# A nanobody against an AsnC/Lrp ligand-binding domain

The target was the transcription regulator AsnC/Lrp ligand binding domain-containing protein from Candidatus Bathyarchaeota.

Target sequence: MEQALILGKISHRVPKDIINKFRKIRGVSEANLIFGPYDFYATIQTETKERMGDIAFQIRSIEGVLDSLTCYVVSFSDIRPEATGSGIE

Starting nanobody, numbered sequentially along the chain: DVQLVESGGGLVQAGGSLGLSCAASGTILSKYPTGWYRQAPGKQREMVATSFSDGTTKYADSAKGRFTISRDNAKNTVYLQMNSLKPEDTAVYYCNYFVAPPGERDKSYWGQGTQVTVSS

Predicted complex (target, then binder):
């Protein structure tokens, strides 16, 4: 099971129910507005990393979403910088 | 070293058909949401059709029933079959794919586009 956190920005003109649109996407387990440098978060659970990209695309494609980034859930052993030629991926 | 090369654009009469293709190198399109957008002069670029990594598809309302997206994974190519074309379909059509890289902003990569012109 692959897991990620998506953080994003929304336009001030979005529909008040934009969070419900996020929650309707298959693979989104939780989504809420937040106060801070980002305007919303969504948590993602899916079977493959490829499906993670599909879900991130669907969130990014909702009208009013201005930007997003995807933070993948890893174990400590996955973030061993000296073990990879290209760093953390 | 990623390249997306669109082809198949041209001039076609209203009611006609046109097939677009997008061949990729330096990436594997089947791993990513991949699709077609279009931009008419003076308008914003809009989604036309998307093929997801699991093979499901999504279409803009203006394209439903007339356009079909498909893939050939062996050729690393995505297609857009456009039928019943209307003058409103006149635009530059762009192939793209979407990446959610770890620790970076999510982003799309684009081809250079192919012109489709539908005469009345």
């Amino acid at each position: 099971m692959e897991q990620a956190l998506i953080l994003g920005k929304i336009s001030h003109r979005v529909p008040k129910d934009i969070i419900n649109k996020f929650r309707k996407i298959r693979g989104v387990s939780e989504a809420n507005l937040i106060f801070g440098p980002y305007d919303f978060y969504a948590t993602i659970q899916t079977e493959t990393k490829e499906r993670m990209g599909d879900i991130a695309f669907q969130i990014r494609s909702i009208e009013g979403v201005l930007d997003s980034l995807t933070c993948y859930v890893v174990s400590f052993s996955d973030i061993r910088p000296e073990a990879t030629g290209s760093g953390i991926e | 070293d990623v390249q997306l090369v669109e082809s198949g654009g041209g001039l076609v009469q209203a009611g006609g058909s046109l097939g677009l293709s997008c061949a990729a190198s330096g990436t594997i399109l089947s791993k990513y949401p991949t699709g077609w957008y279009r931009q008419a002069p003076g308008k914003q670029r809009e989604m036309v059709a998307t093929s997801f990594s699991d093979g499901t598809t999504k279409y803009a309302d203006s394209a439903k029933g007339r356009f079909t997206i498909s893939r050939d994974n062996a050729k690393n190519t995505v297609y857009l079959q456009m039928n019943s074309l209307k003058p409103e379909d006149t635009a530059v059509y762009y192939c793209n794919y979407f990446v959610a890289p770890p620790g970076e902003r999510d982003k799309s990569y684009w081809g250079q586009g192919t012109q489709v012109t539908v005469s009345s």

All structures and binding changes described here were computational predictions, not experimental observations.

## CDR3 across strand and helix

The first step, Asp106Ser in the binder's CDR3, was expected to hurt. The aspartate had lain against target Ser68 and Leu69 and made hydrogen bonds to Ser68 and Thr70, all in a strand. Serine kept the bonding to Ser68 but lost the rest, probably for lack of reach. A new backbone bond between binder Gly103 and target Thr70 did not compensate, and the starting design remained the reference.

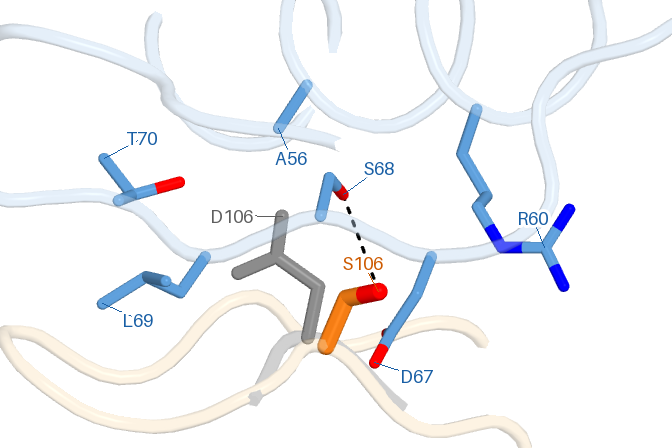
Asp106Ser near target Ser68, Leu69 and Thr70, with the old side chain in gray, the new one in orange and target residues in blue. Dashes in these pictures mark polar contacts in a single prediction; the text goes by what most predictions agree on, which may be fewer bonds.

With Ala100Tyr, also in CDR3, predicted binding was far weaker. Alanine had rested against target Thr70 while its backbone made a hydrogen bond to target Tyr72. The variant could not be placed reliably on the target, so crowding by the large ring was only a plausible explanation.

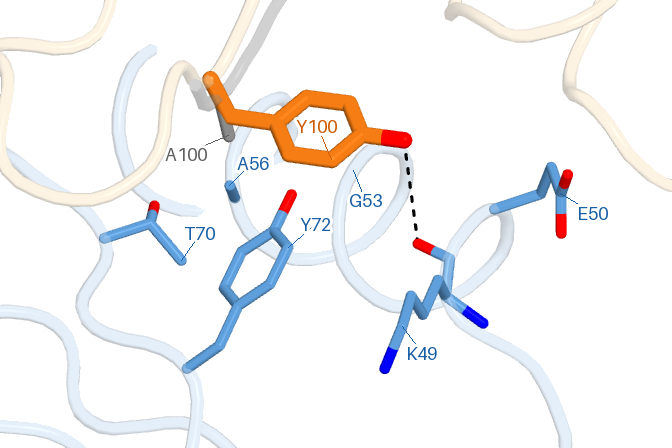
Ala100Tyr, shown with target Gly53, Ala56, Thr70 and Tyr72.

Phe98Leu was expected to reduce affinity sharply. This CDR3 phenylalanine had covered Ala56, Phe57 and Arg60 on the target's helical face. The leucine variant gave no trustworthy binding geometry, hinting that a smaller, branched hydrophobe could not replace the broad ring.

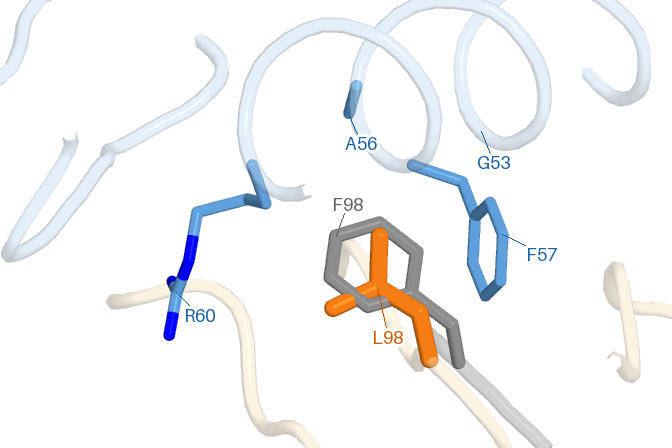
Phe98Leu beside target Ala56, Phe57 and Arg60.

Pro102Phe left predicted binding about the same. Both residues leaned on target Tyr72, and the larger ring found no additional partner. This CDR3 position apparently had room for bulk without profiting from it, and proline was retained.

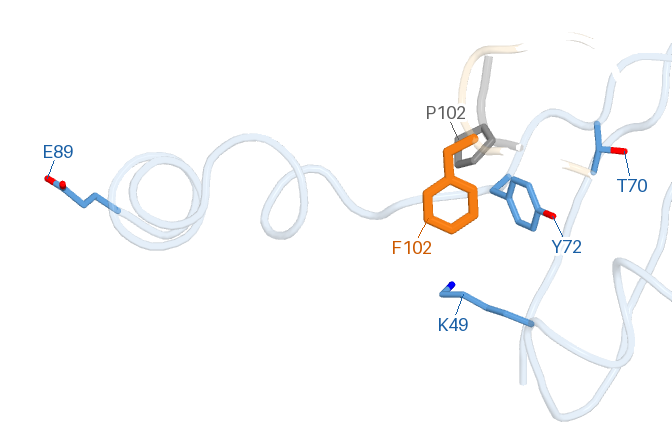
Pro102Phe, shown with target Thr70 and Tyr72.

## The polar contacts of the loops

The predicted effect of Ser53Arg, in CDR2, was negative. Serine had touched target Glu50 and made hydrogen bonds to its backbone and to target Asp54. A positive charge might have seemed suited to these acidic neighbors, but the model settled on no dependable arrangement. The long side chain may have fitted poorly so close to the helix.

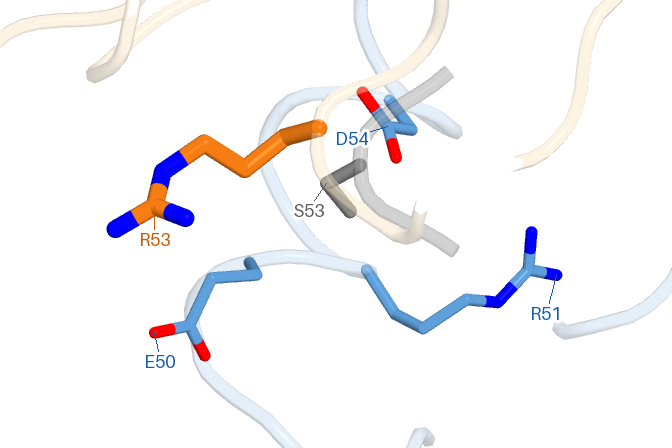
Ser53Arg near target Glu50, Arg51 and Asp54.

The modelled interface deteriorated with Lys31Leu in CDR1. Lysine had lain against target Glu50, whereas leucine only grazed it. Although no salt bridge had been present, a long, positively charged side chain probably suited this acidic spot better than a shorter hydrocarbon.

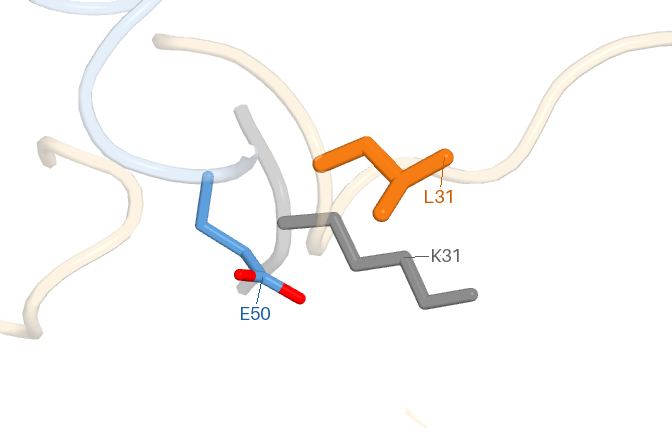
Lys31Leu beside target Glu50.

Ser53Asn was expected neither to help nor to hurt. Asparagine still touched target Glu50 and kept the backbone hydrogen bond to target Asp54, but serine's other hydrogen bonds disappeared. The backbone of the binder's own Asp54 formed a new bond to target Asp54, perhaps offsetting the loss. The reference was unchanged.

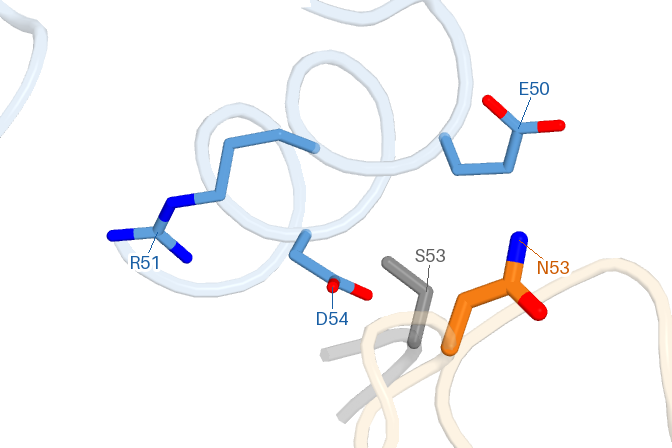
Ser53Asn, shown with target Glu50, Arg51 and Asp54.

Back in CDR3, Asp106Glu made predicted binding much weaker. The charge was preserved, yet no reliable complex emerged to replace aspartate's network with target Ser68, Leu69 and Thr70. Together with the serine result, this suggested that the site required a polar group at just the right distance from the backbone.

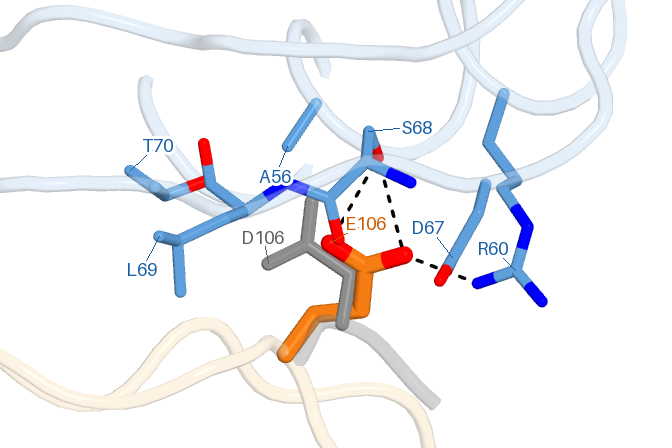
Asp106Glu near target Ser68, Leu69 and Thr70.

For Ser53Gly, the predicted effect was neutral, and serine stayed. Of the position's contacts, only the backbone hydrogen bond to target Asp54 survived. Binder Asp54 again gained a backbone bond to that residue, while binder Phe52 lost touch with target Gln58. The serine hydroxyl thus appeared dispensable when the neighboring backbone could step in.

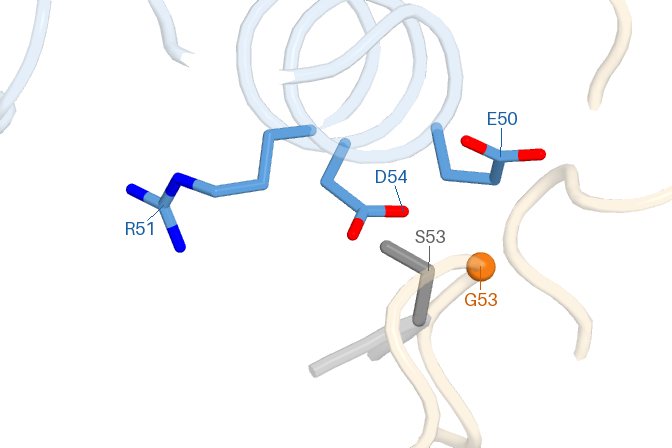
Ser53Gly, shown with target Glu50, Arg51 and Asp54.

## CDR2 along the helical face

Phe52Leu was expected to enhance affinity, and the variant became the reference. Leucine met the same target residues as phenylalanine had: Asp54, Phe57 and Gln58. Elsewhere, the backbones of binder Asp54 and Gly103 gained hydrogen bonds to target Asp54 and Thr70, respectively. Binder Ser53 lost its packing against target Glu50, and binder Asp106 its bond to the Thr70 backbone. The compact leucine may have let the loop seat better, though these mixed changes did not establish a cause.

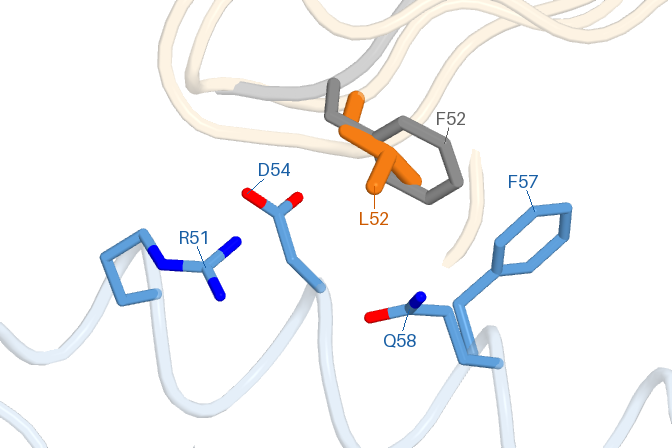
Phe52Leu beside target Asp54, Phe57 and Gln58.

On this new reference, the binder substitution Asp54Tyr had a strongly negative predicted effect. The aspartate had formed a salt bridge with target Arg51, despite sitting close to the like charge of target Asp54. Tyrosine removed that repulsion and still touched Arg51, but it lost both the salt bridge and the backbone bond to target Asp54. The charge pairing may have been worth more than the repulsion cost.

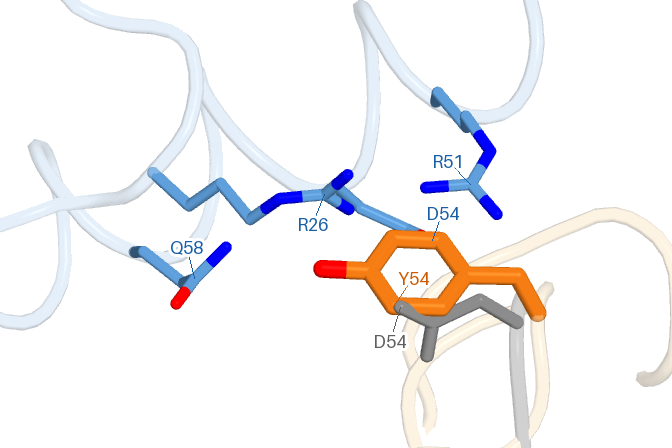
Binder Asp54Tyr near target Arg51, Asp54 and Gln58.

Predicted binding was weaker with Ser53Glu. Glutamate touched target Glu50 and kept the backbone bond to target Asp54, but it gave up serine's other hydrogen bonds and brought another negative charge near that aspartate. Binder Pro33 also lost contact with target Gly53. Since asparagine and glycine had shed the same bonds harmlessly, charge and length were the likelier causes.

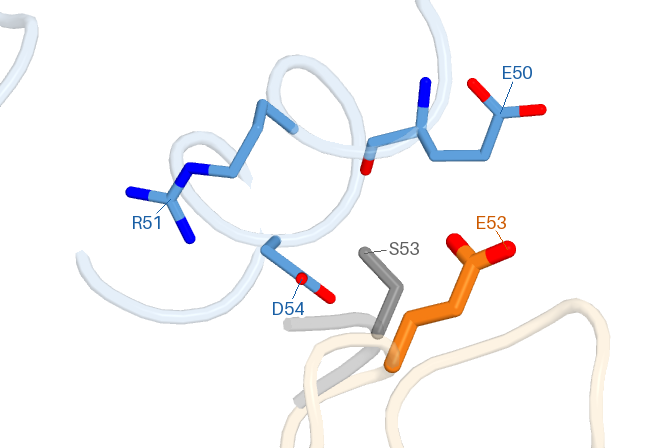
Ser53Glu, shown with target Glu50, Arg51 and Asp54.

Ser53Thr improved the modelled interface and joined Leu52 in the reference. Threonine kept both backbone and side-chain hydrogen bonding to target Asp54 and added close packing against it, although the bond to the target Glu50 backbone was lost. Binder Asp106 regained its bond to the target Thr70 backbone, while the backbone bonds gained with Leu52 disappeared. The extra methyl group probably filled a little space without displacing the hydroxyl from its aspartate partner.

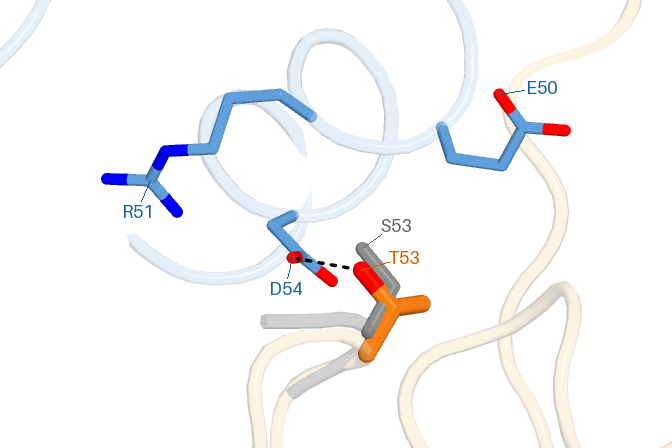
Ser53Thr near target Glu50, Arg51 and Asp54.

Leu52Tyr was expected to hurt. Tyrosine still touched target Asp54 and Gln58 but lost leucine's contact with Phe57, and binder Arg105 no longer packed against target Asp67. As with the original phenylalanine, an aromatic ring seemed to fit this spot less well than leucine.

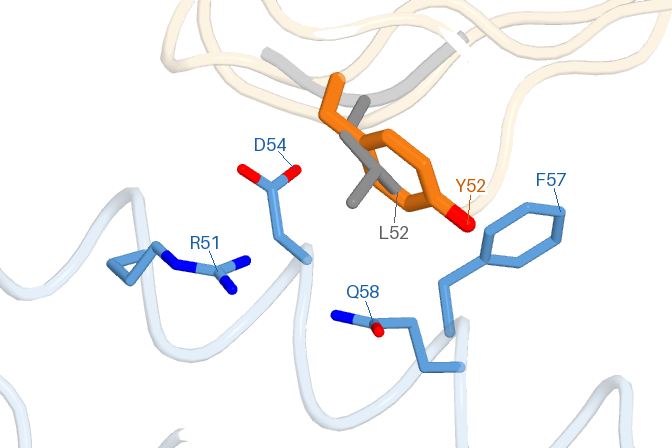
Leu52Tyr beside target Asp54, Phe57 and Gln58.

## Around target Phe57 and Tyr72

The modelled interface deteriorated severely with Ala100Phe. The ring reached target Gly53 and Ala56 on the helical face, but the backbone hydrogen bond that alanine had made to target Tyr72 vanished. Accommodating the ring probably pushed CDR3 out of position.

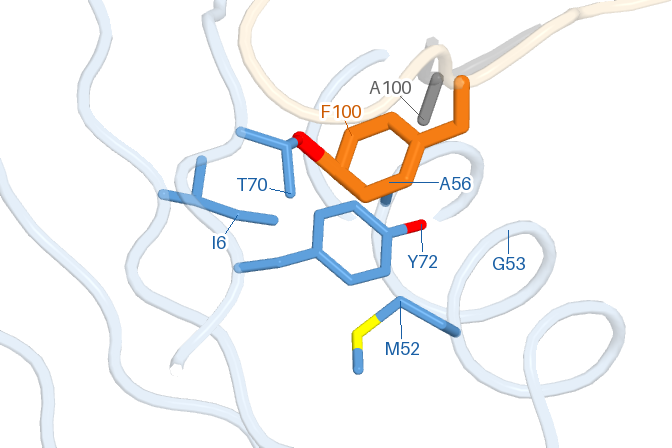
Ala100Phe, shown with target Gly53, Ala56, Thr70 and Tyr72.

Phe98Met was expected to reduce affinity greatly. Methionine reached the same target residues, Ala56, Phe57 and Arg60, so its partners alone did not explain the drop. However, binder Leu52 lost contact with target Phe57, and binder Arg105 lost its packing against target Asp67. With both leucine and methionine faring badly, a flat, rigid ring seemed important here.

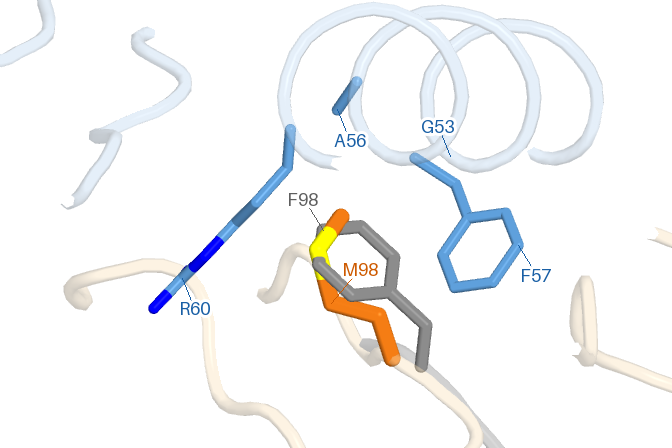
Phe98Met beside target Ala56, Phe57 and Arg60.

With Ser108Tyr in CDR3, predicted binding was stronger, and the substitution was carried into the reference. Serine had made no lasting contact with the target, whereas tyrosine lay against target Phe57 and Arg60. Aromatic rings pair well with both other rings and arginine, and this one probably extended the patch covered by binder Phe98 without disturbing existing contacts.

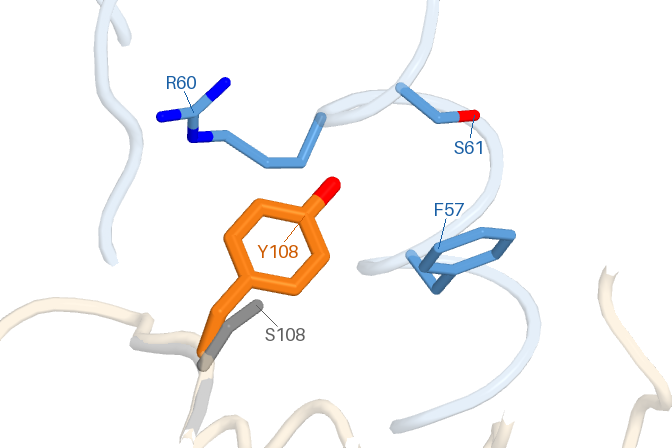
Ser108Tyr near target Phe57, Arg60 and Ser61.

Leu52Ala had a negative predicted effect. Alanine only brushed target Asp54 and no longer reached Phe57 or Gln58. The benefit of replacing phenylalanine therefore did not extend to ever smaller residues, presumably because the position needed enough bulk to span the helical surface.

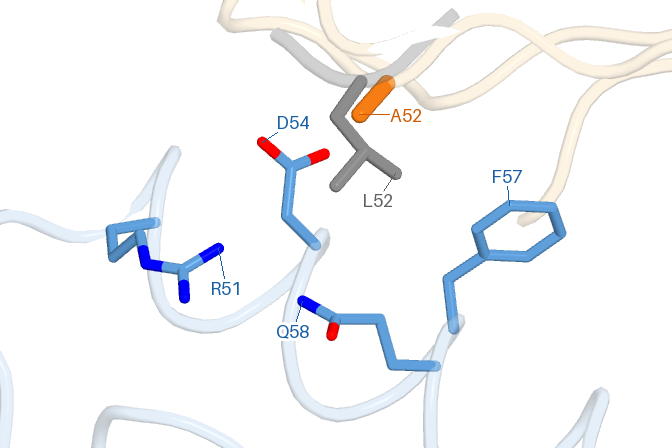
Leu52Ala, shown with target Asp54, Phe57 and Gln58.

Ala100Tyr, now made on the reference containing Leu52, Thr53 and Tyr108, was again expected to hurt badly. This time tyrosine touched target Met52, Gly53, Thr70 and Tyr72 and made a hydrogen bond to the backbone of target Lys49. Like phenylalanine, however, it lost alanine's backbone bond to Tyr72. The wider contact apparently came at the cost of a properly seated loop.

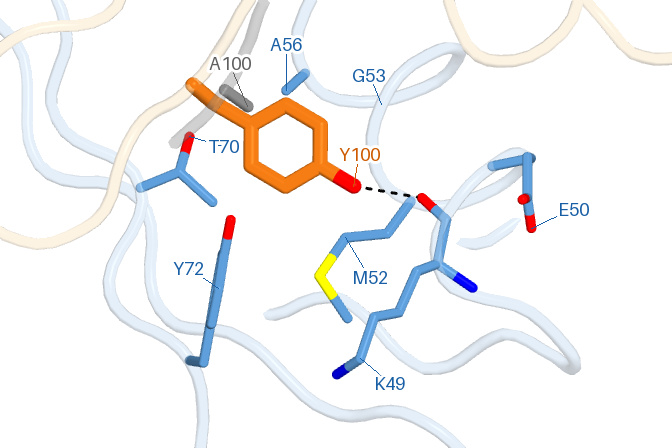
Ala100Tyr among target Lys49, Met52, Gly53, Thr70 and Tyr72.

## The interface as a whole

The best design combined Phe52Leu, Ser53Thr and Ser108Tyr. Its predicted binding was far stronger than that of the starting nanobody, and its interface was modelled with confidence.

Final sequence: DVQLVESGGGLVQAGGSLGLSCAASGTILSKYPTGWYRQAPGKQREMVATSLTDGTTKYADSAKGRFTISRDNAKNTVYLQMNSLKPEDTAVYYCNYFVAPPGERDKYYWGQGTQVTVSS

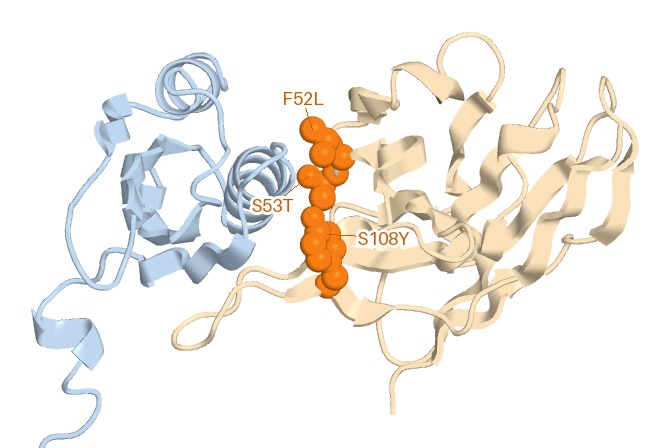
The final complex, with the target in pale blue, the binder in pale orange and the side chains that differ from the start as orange spheres.

On the helical face, the predictions favored a hydrophobic cluster around target Phe57. It comprised binder Phe98, whose ring appeared essential, Tyr108, which also met target Arg60, and the medium-sized Leu52, with Pro33 and Thr50 alongside as untested contributors. Beside target Asp54, they favored a small, uncharged residue at binder position 53, with threonine the best of those tried. They also preferred keeping binder Lys31 and Asp54, although neither the former's contact with target Glu50 nor the latter's salt bridge to target Arg51 persisted in the final model.

Along the strands, the predictions favored aspartate at binder position 106, bonded to target Ser68 and Thr70, and a small alanine at 100, with its backbone bonded to target Tyr72. Binder Arg105, never varied, formed a salt bridge with target Asp67, and binder position 102 accepted either proline or phenylalanine.

The predictions argued against aromatic bulk at binder positions 100 and 54, aliphatic replacements at 98, long charged side chains at 53, a ring or an alanine at 52, and a shorter or longer substitute for Asp106. Added bulk was favored where it gained packing while preserving the key hydrogen bonds to target Asp54, Ser68 and Tyr72.